User: The target is the arabinose operon regulatory protein from Actinomycetes, possibly a single domain of it.

Target sequence: MTGLAARAAVSPATLHRRFRAQLGTTPLGWLTERRVTLARRLLERGEERLDVVARTSGLGTTANLRTHFRRSTGLTPGEYRRRFTPVP

Starting nanobody, with each chain numbered sequentially: DVQLVESGGGLVQPGGSLRLSCAASGFISSIRLVGWFRQAPGKEREFIGAIHRLFGSTYYAVSEKGRFTISRDNSKNTLYLQMNSLRPEDTAVYYCAAAPAIGAFVDLEPSIYWGQGTLVTVSS

The predicted pose of the binder on its target:
């Protein structure tokens, strides 16, 4: 976040304000939701290993995957896999 | 003050197709999903699918067998439900809905905003 703001010659607060106005979230929140979206797709495509899902989606550990996935979706990764079909 | 207005319902023959529209406005930042439900007479509302407002990725119920497709127009203010190969059991009131997260939809939480619904009747 700070590095992006410095490159654009704007404060972190200004960059956060622009993200909220345009995207309805913070830059970190946006990145986290994007990573959860990637994790969601891996689960839908049948990846059974949560450590692989976490690493491939950029969430790192299975603990981070479970925390962020639940926070963003309201479901655990297992619940999500059981409830949803794969889509493009 | 999220507002959702469905349209496009009507009578269609079995095997036919229909596209529903939902005009959506008034989204607040916490609302991340917009999607579709249906309710047949005497049954509970059934989740069909949703689209993520930021990323455009779609969610479909496990029971969906690929006959329904969710999309949106370029302005992202209109949500569509394309329904193909319609059967009499698809007869229902179809609702547009909005929620903070997909868990709210699958658990039917009170945080869901609902449209008024549009009736689809599949009958010969």
């Amino acid at each position: 976040m700070t590095g992006l703001a410095a490159r654009a010659a704007v404060s972190p607060a200004t960059l956060h304000r622009r993200f909220r106005a345009q995207l309805g979230t913070t830059p970190l929140g946006w990145l986290t939701e994007r990573r959860v979206t990637l994790a969601r797709r891996l689960l839908e495509r049948g990846e059974e290993r949560l450590d692989v899902v976490a690493r491939t989606s950029g969430l790192g550990t299975t603990a981070n995957l479970r925390t962020h996935f639940r926070r963003s979706t309201g479901l655990t990764p297992g619940e999500y896999r059981r409830r949803f079909t794969p889509v493009p | 003050d999220v507002q959702l207005v469905e349209s496009g319902g009507g009578l269609v023959q079995p095997g036919g197709s229909l596209r529903l529209s939902c005009a959506a406005s008034g989204f607040i930042s916490s609302i991340r999903l917009v999607g579709w439900f249906r309710q047949a007479p005497g049954k509970e509302r059934e989740f069909i699918g949703a689209i993520h407002r930021l990323f455009g990725s779609t969610y479909y119920a496990v029971s969906e067998k690929g006959r329904f497709t969710i999309s949106r127009d370029n302005s992202k203010n209109t949500l569509y439900l394309q329904m193909n190969s319609l059967r009499p059991e698809d007869t229902a009131v179809y609702y547009c809905a909005a929620a903070p997260a997909i868990g709210a939809f699958v658990d039917l939480e009170p945080s869901i905003y609902w449209g008024q619904g549009t009736l689809v009747t599949v009958s010969s």

Advisor: Every structure and every effect on binding described here is a computed prediction, not a measurement.

User: What does isoleucine in place of Phe55 do in the nanobody's CDR2 loop?

Advisor: Phe55 rests against Trp30, Glu33 and Arg34 on a target helix. With isoleucine, predicted binding is far stronger, and this candidate becomes the working design. Ile55 touches the same residues, so the gain may come from removing a bulky, rigid ring. Elsewhere, binder His52 and Val62 gain packing against target Glu33 and Pro86 respectively, while binder Ser29 leaves target Gly24.

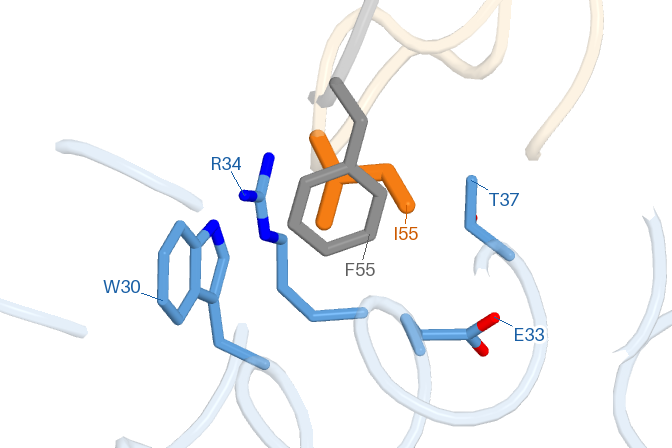
Isoleucine (orange) in place of Phe55 (gray), with target Trp30, Glu33, Arg34 and Thr37 in blue. These views use one predicted model apiece and draw its polar contacts as dashes; a bond that most other predictions lack is treated as absent in the text.

User: What about asparagine in place of Ala101, in CDR3?

Advisor: Ala101 touches target Thr73. The substitution is predicted to stabilize the complex and is carried forward. Asn101 keeps that contact, while its neighbor Ile102 loses a backbone hydrogen bond to the same threonine. A polar amide may suit this helix end, but the contacts do not explain the gain.

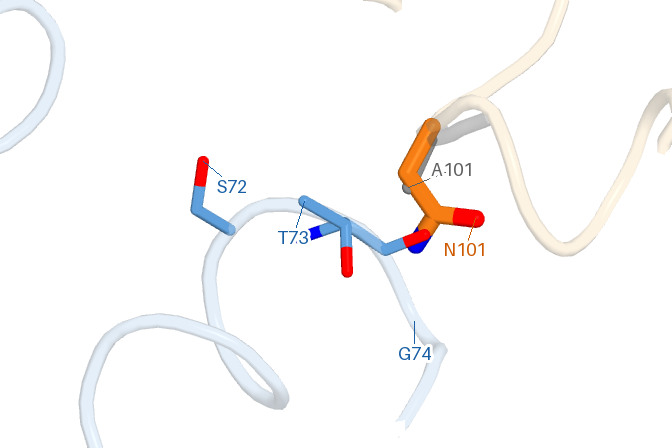
Asparagine in place of Ala101, beside target Ser72, Thr73 and Gly74.

User: And serine in place of Gly103, in the same loop?

Advisor: Gly103 forms a hydrogen bond with target Thr73, backbone to backbone. Predicted binding is about the same with serine, so glycine stays. Ser103 preserves the bond and reaches target Gly74 and Leu75, while binder Val106 loses touch with that leucine. The packing changes may offset each other.

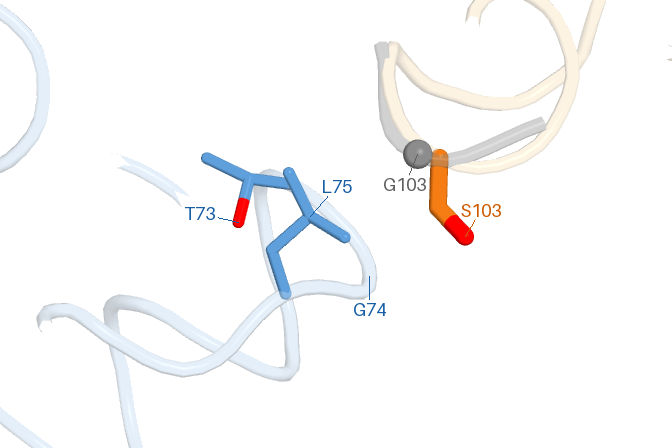
Serine in place of Gly103, with target Thr73, Gly74 and Leu75.

User: How does aspartate in place of Tyr59 fare?

Advisor: This CDR2 tyrosine lies against target Arg40, Tyr80 and Phe84. Aspartate is predicted to destabilize the complex greatly and is not kept. The candidate's placement on the target is too uncertain to describe new contacts. A short carboxylate probably cannot replace the broad packing surface of an aromatic ring.

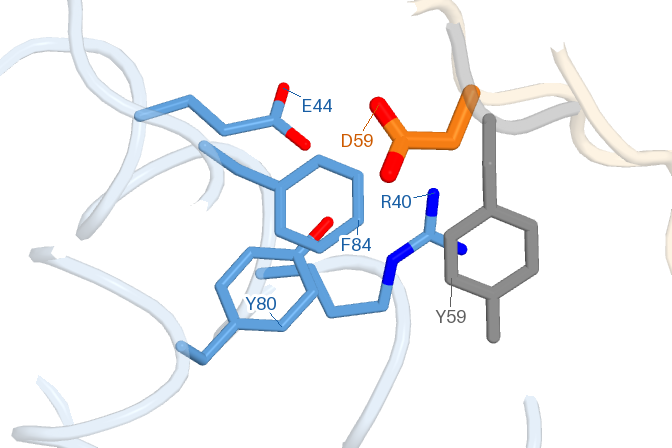
Aspartate in place of Tyr59, laid onto the earlier design's pose, with target Arg40, Glu44, Tyr80 and Phe84.

User: What happens with arginine in place of Asp107, in CDR3?

Advisor: Asp107 forms a salt bridge with target Arg83. Reversing the charge is predicted to improve binding, and Arg107 joins the working design. It gives up the bridge and hydrogen bonds to the backbone of target Gly74, perhaps because its long side chain can reach that loop. Binder Ser57 also settles against target Thr37, while binder Tyr59 and Val106 lose contact with target Phe84 and Leu75 respectively.

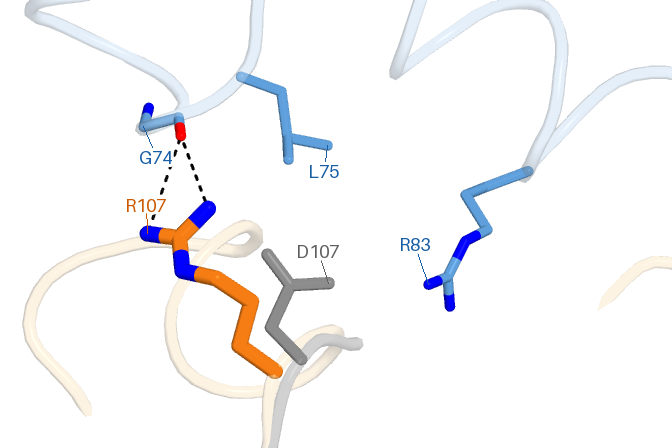
Arginine in place of Asp107, near target Gly74, Leu75 and Arg83.

User: What about asparagine in place of His52, in CDR2?

Advisor: His52 both touches and hydrogen bonds to target Glu33. The substitution leaves predicted binding essentially unchanged, and histidine stays. Asn52 only grazes the glutamate, which suggests that the histidine's bond contributes little overall.

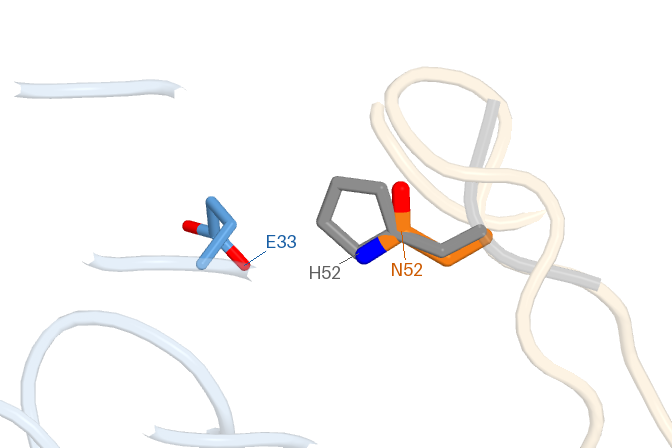
Asparagine in place of His52, with target Glu33.

User: And tyrosine in place of Leu54?

Advisor: Leu54, also in CDR2, sits among target Leu23, Thr25, Trp30 and Glu33. The complex is predicted to be about as stable with tyrosine, so leucine remains. Tyr54 touches target Leu23 and Gly24, while binder His52 and Ile55 lose packing against target Glu33 and Arg34 respectively. This patch seems to accept different arrangements of a large side chain.

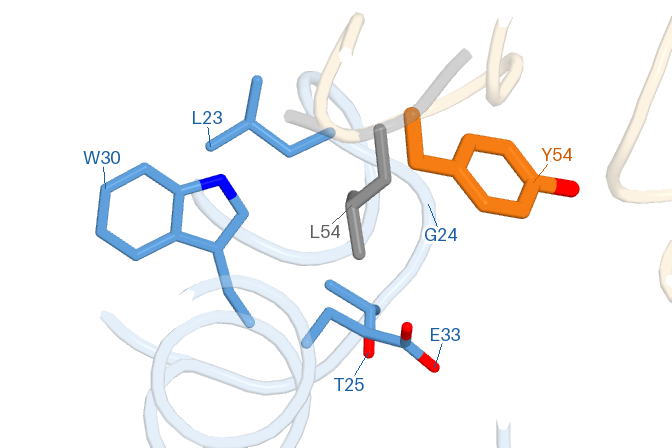
Tyrosine in place of Leu54, with target Leu23, Gly24, Thr25, Trp30 and Glu33.

User: What does glutamate in place of Asn101 do?

Advisor: Asn101 rests on target Thr73. Predicted binding is weaker with glutamate, so the working design keeps asparagine. Glu101 touches target Thr73 and Gly74, and binder Tyr59 regains target Phe84, but binder His52 and Ser57 lose packing against target Glu33 and Thr37. A negative charge may be unwelcome at the end of a helix, where backbone carbonyl oxygens tend to be exposed.

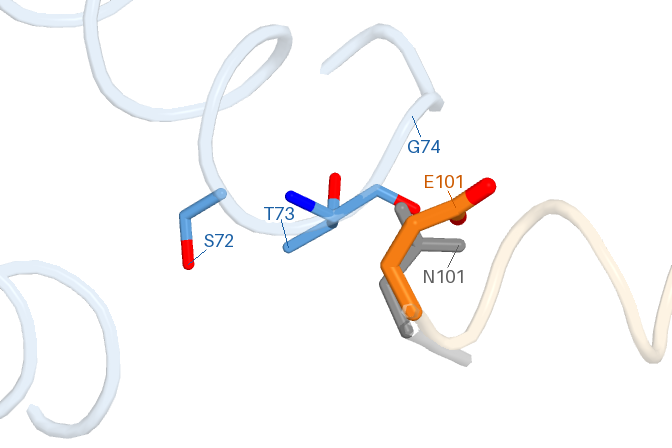
Glutamate in place of Asn101, beside target Ser72, Thr73 and Gly74.

User: How about leucine in place of Ile102, next along CDR3?

Advisor: Ile102 contacts target Thr73 and Phe84. Leucine is predicted to impair binding severely and is set aside. Leu102 lies against target Leu75, Tyr80 and Phe84 and makes a backbone hydrogen bond with Thr73, but no longer packs against it. Binder Thr58 also loses its backbone bond to target Arg41. The contacts alone do not explain so large a drop; isoleucine's branching close to the backbone may help set the loop's shape.

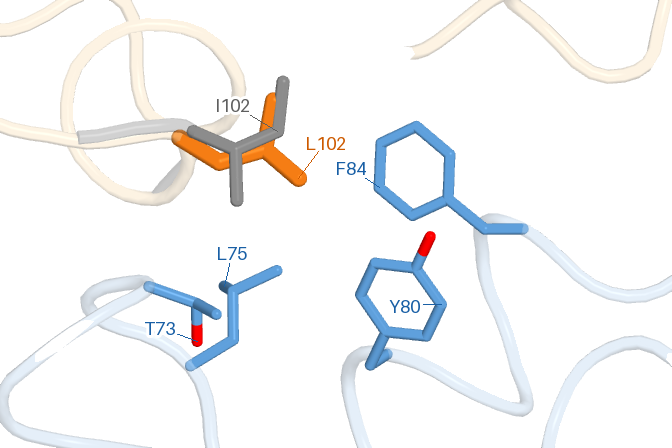
Leucine in place of Ile102, among target Thr73, Leu75, Tyr80 and Phe84.

User: What follows from glutamate in place of Ile55?

Advisor: Ile55 lies along target Trp30, Glu33 and Arg34. Predicted binding hardly changes, and isoleucine is retained. Glu55 trades those contacts for packing and a hydrogen bond with target Thr37, so a polar interaction can apparently stand in for them.

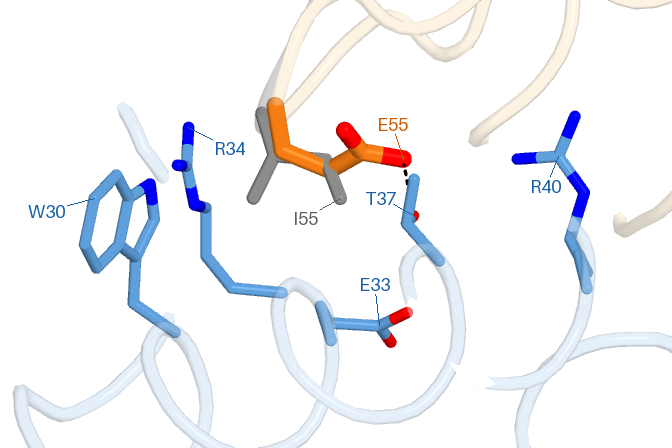
Glutamate in place of Ile55, with target Trp30, Glu33, Arg34, Thr37 and Arg40.

User: And methionine in place of Ile55?

Advisor: Compared with isoleucine on the same target patch of Trp30, Glu33 and Arg34, this candidate is predicted to bind about equally well and is not adopted. Met55 covers those residues too, though binder His52 loses packing with target Glu33 and binder Ser57 parts from target Thr37. Since isoleucine, glutamate and methionine fare alike, avoiding phenylalanine's ring seems more important than hydrophobicity.

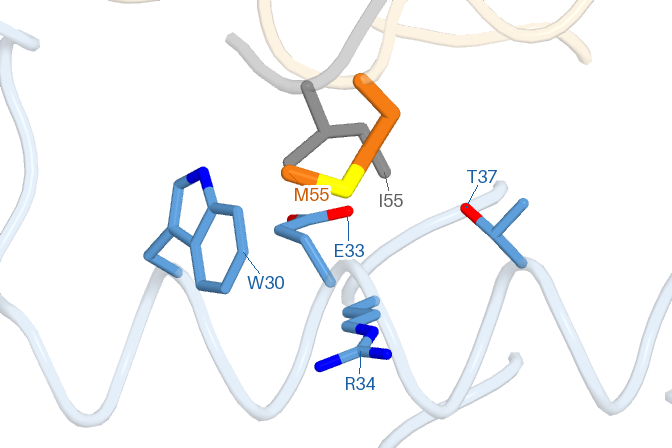
Methionine in place of Ile55, with target Trp30, Glu33, Arg34 and Thr37.

User: What does tyrosine in place of Ser57 do, in CDR2?

Advisor: Ser57 sits against target Thr37 and hydrogen bonds to both Thr37 and Arg40. Predicted binding is far weaker with tyrosine, so serine stays. Tyr57 touches target Thr37 and Arg41 and bonds to Glu44, but the serine's bonds vanish, as do those from the backbone of binder Thr58 to target Arg40 and Arg41. Although binder Tyr59 gains contacts, the new ring probably holds this strand away from the helix.

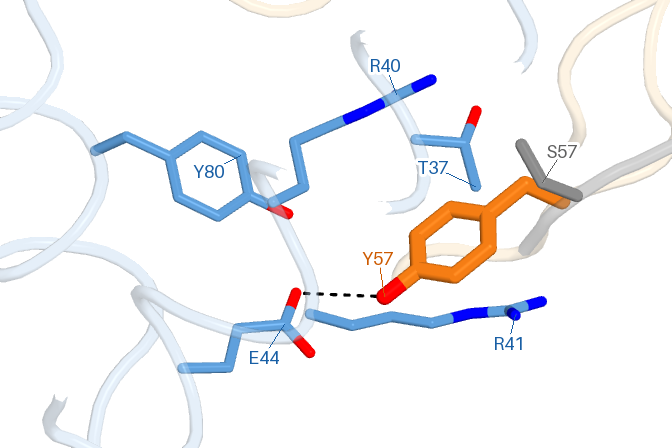
Tyrosine in place of Ser57, with target Thr37, Arg40, Arg41, Glu44 and Tyr80.

User: What about glutamine in place of Ser57?

Advisor: This again replaces the hydroxyl that bonds to target Thr37 and Arg40. It is predicted to destabilize the complex greatly and is dropped. Gln57 touches target Thr37 and hydrogen bonds to Arg41, without reproducing the serine's bonds. Polarity alone seems insufficient, perhaps because the amide sits too far from the backbone.

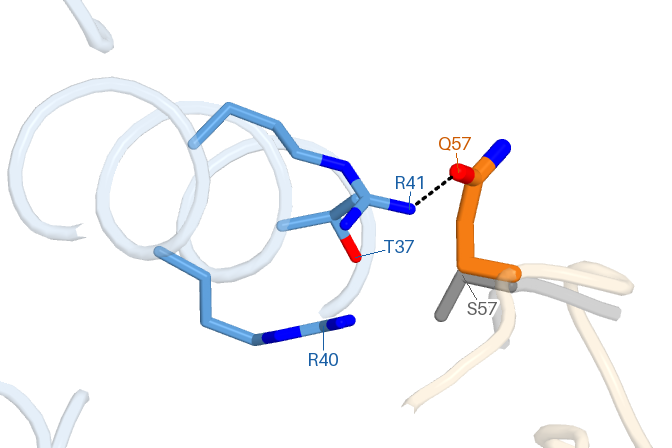
Glutamine in place of Ser57, beside target Thr37, Arg40 and Arg41.

User: How does leucine in place of Val106 fare, in CDR3?

Advisor: Val106 leans on target Arg83 and Phe84. No appreciable change in binding is predicted, and valine remains. Leu106 keeps the same partners, suggesting room for a slightly larger aliphatic group. Meanwhile, binder Tyr59 regains target Phe84 and binder Ser57 loses its hold on target Thr37.

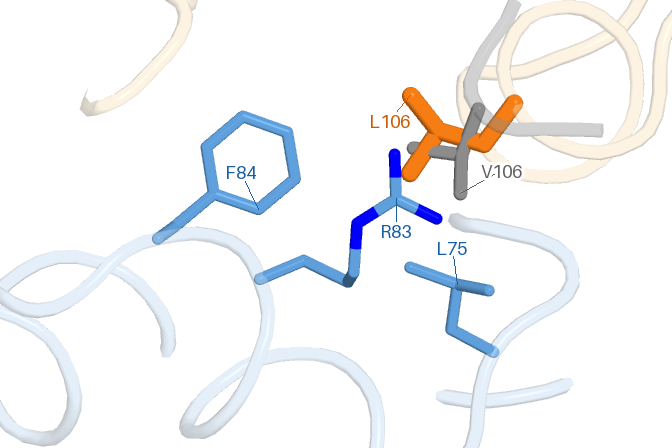
Leucine in place of Val106, with target Leu75, Arg83 and Phe84.

User: And alanine in place of Gly103?

Advisor: Gly103 contributes its backbone bond to target Thr73. Alanine is predicted to be roughly neutral, so the working design keeps glycine. Ala103 retains the bond and touches target Gly74 and Leu75. Among other shifts, binder Arg107 exchanges its bond to target Gly74 for a salt bridge with Glu79. As with serine, a small side chain appears compatible with the backbone contact.

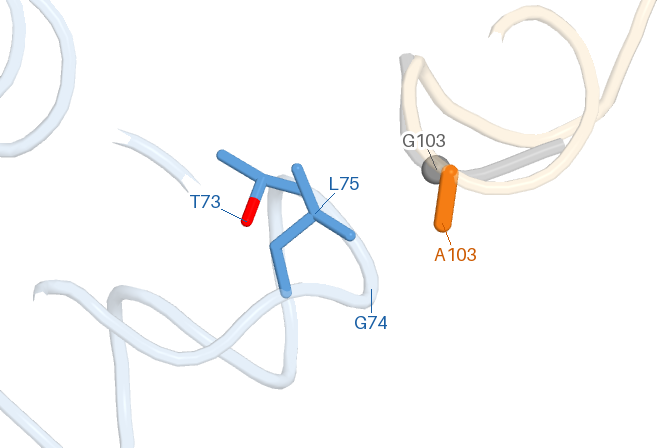
Alanine in place of Gly103, with target Thr73, Gly74 and Leu75.

User: What happens with valine in place of Ser57?

Advisor: The serine hydrogen bonds to target Thr37 and Arg40. Valine is predicted to impair binding, though less than tyrosine or glutamine, and is not kept. Val57 still touches target Thr37, but its side chain cannot form hydrogen bonds. Its compactness may explain the milder penalty.

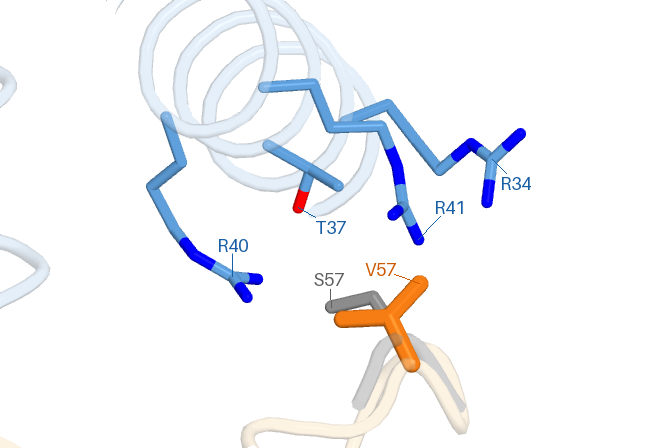
Valine in place of Ser57, with target Arg34, Thr37, Arg40 and Arg41.

User: What does aspartate in place of Tyr59 do now that the binder carries Arg107?

Advisor: Here Tyr59 rests against target Arg40 and Tyr80. Predicted binding is again far weaker, and tyrosine stays. Asp59 forms salt bridges with target Arg40 and Arg41 and a hydrogen bond with Tyr80, but sits near the like charge of Glu44. Binder Ser57 loses target Thr37, and binder Thr58 loses its backbone bond to target Arg40. Repulsion and lost ring packing plausibly outweigh the new bridges.

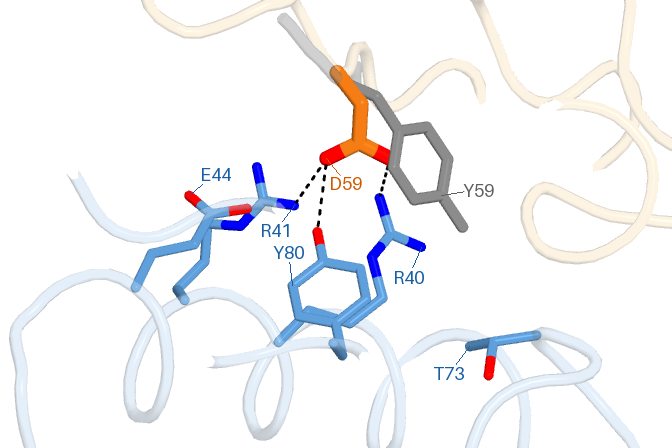
Aspartate in place of Tyr59, with target Arg40, Arg41, Glu44, Thr73 and Tyr80.

User: Which design is best overall, and what does this target want from a binder?

Advisor: The best is the working design carrying Ile55, Asn101 and Arg107. Its interface is confidently modelled, and its predicted binding is far stronger than that of the starting nanobody.

Final sequence: DVQLVESGGGLVQPGGSLRLSCAASGFISSIRLVGWFRQAPGKEREFIGAIHRLIGSTYYAVSEKGRFTISRDNSKNTLYLQMNSLRPEDTAVYYCAAAPNIGAFVRLEPSIYWGQGTLVTVSS

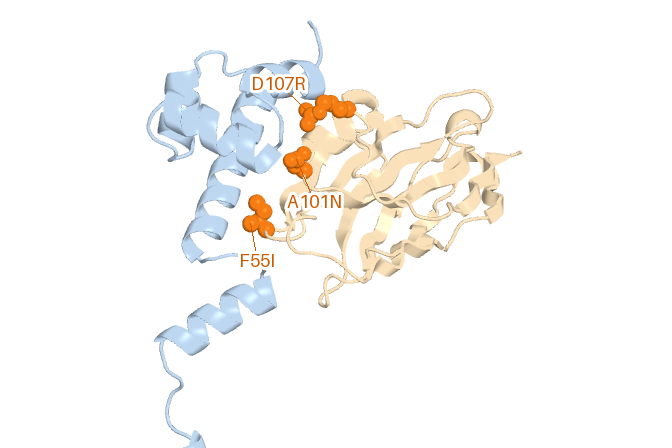
The whole final complex, with the target pale blue, the binder pale orange and the side chains that differ from the start as orange spheres.

The predictions favor a binder that lays CDR2 along the target helix from Trp30 to Arg41 and sets CDR3 against target Thr73, Gly74, Arg83 and Phe84. Binder positions 57, 59 and 102 appear to carry the interface. They call for a small hydroxyl at 57, facing target Thr37 and Arg40; an aromatic ring at 59, against target Arg40 and Tyr80; and isoleucine at 102, against target Thr73 and Phe84. A neutral amide at 101 and arginine at 107 are also favored. Position 55 accepts isoleucine, methionine or glutamate, while 52, 54, 103 and 106 tolerate the alternatives tried.

The predictions argue against phenylalanine at 55, larger or nonpolar side chains at 57, leucine at 102, and acidic residues at 59, 101 or 107, even where a salt bridge can form.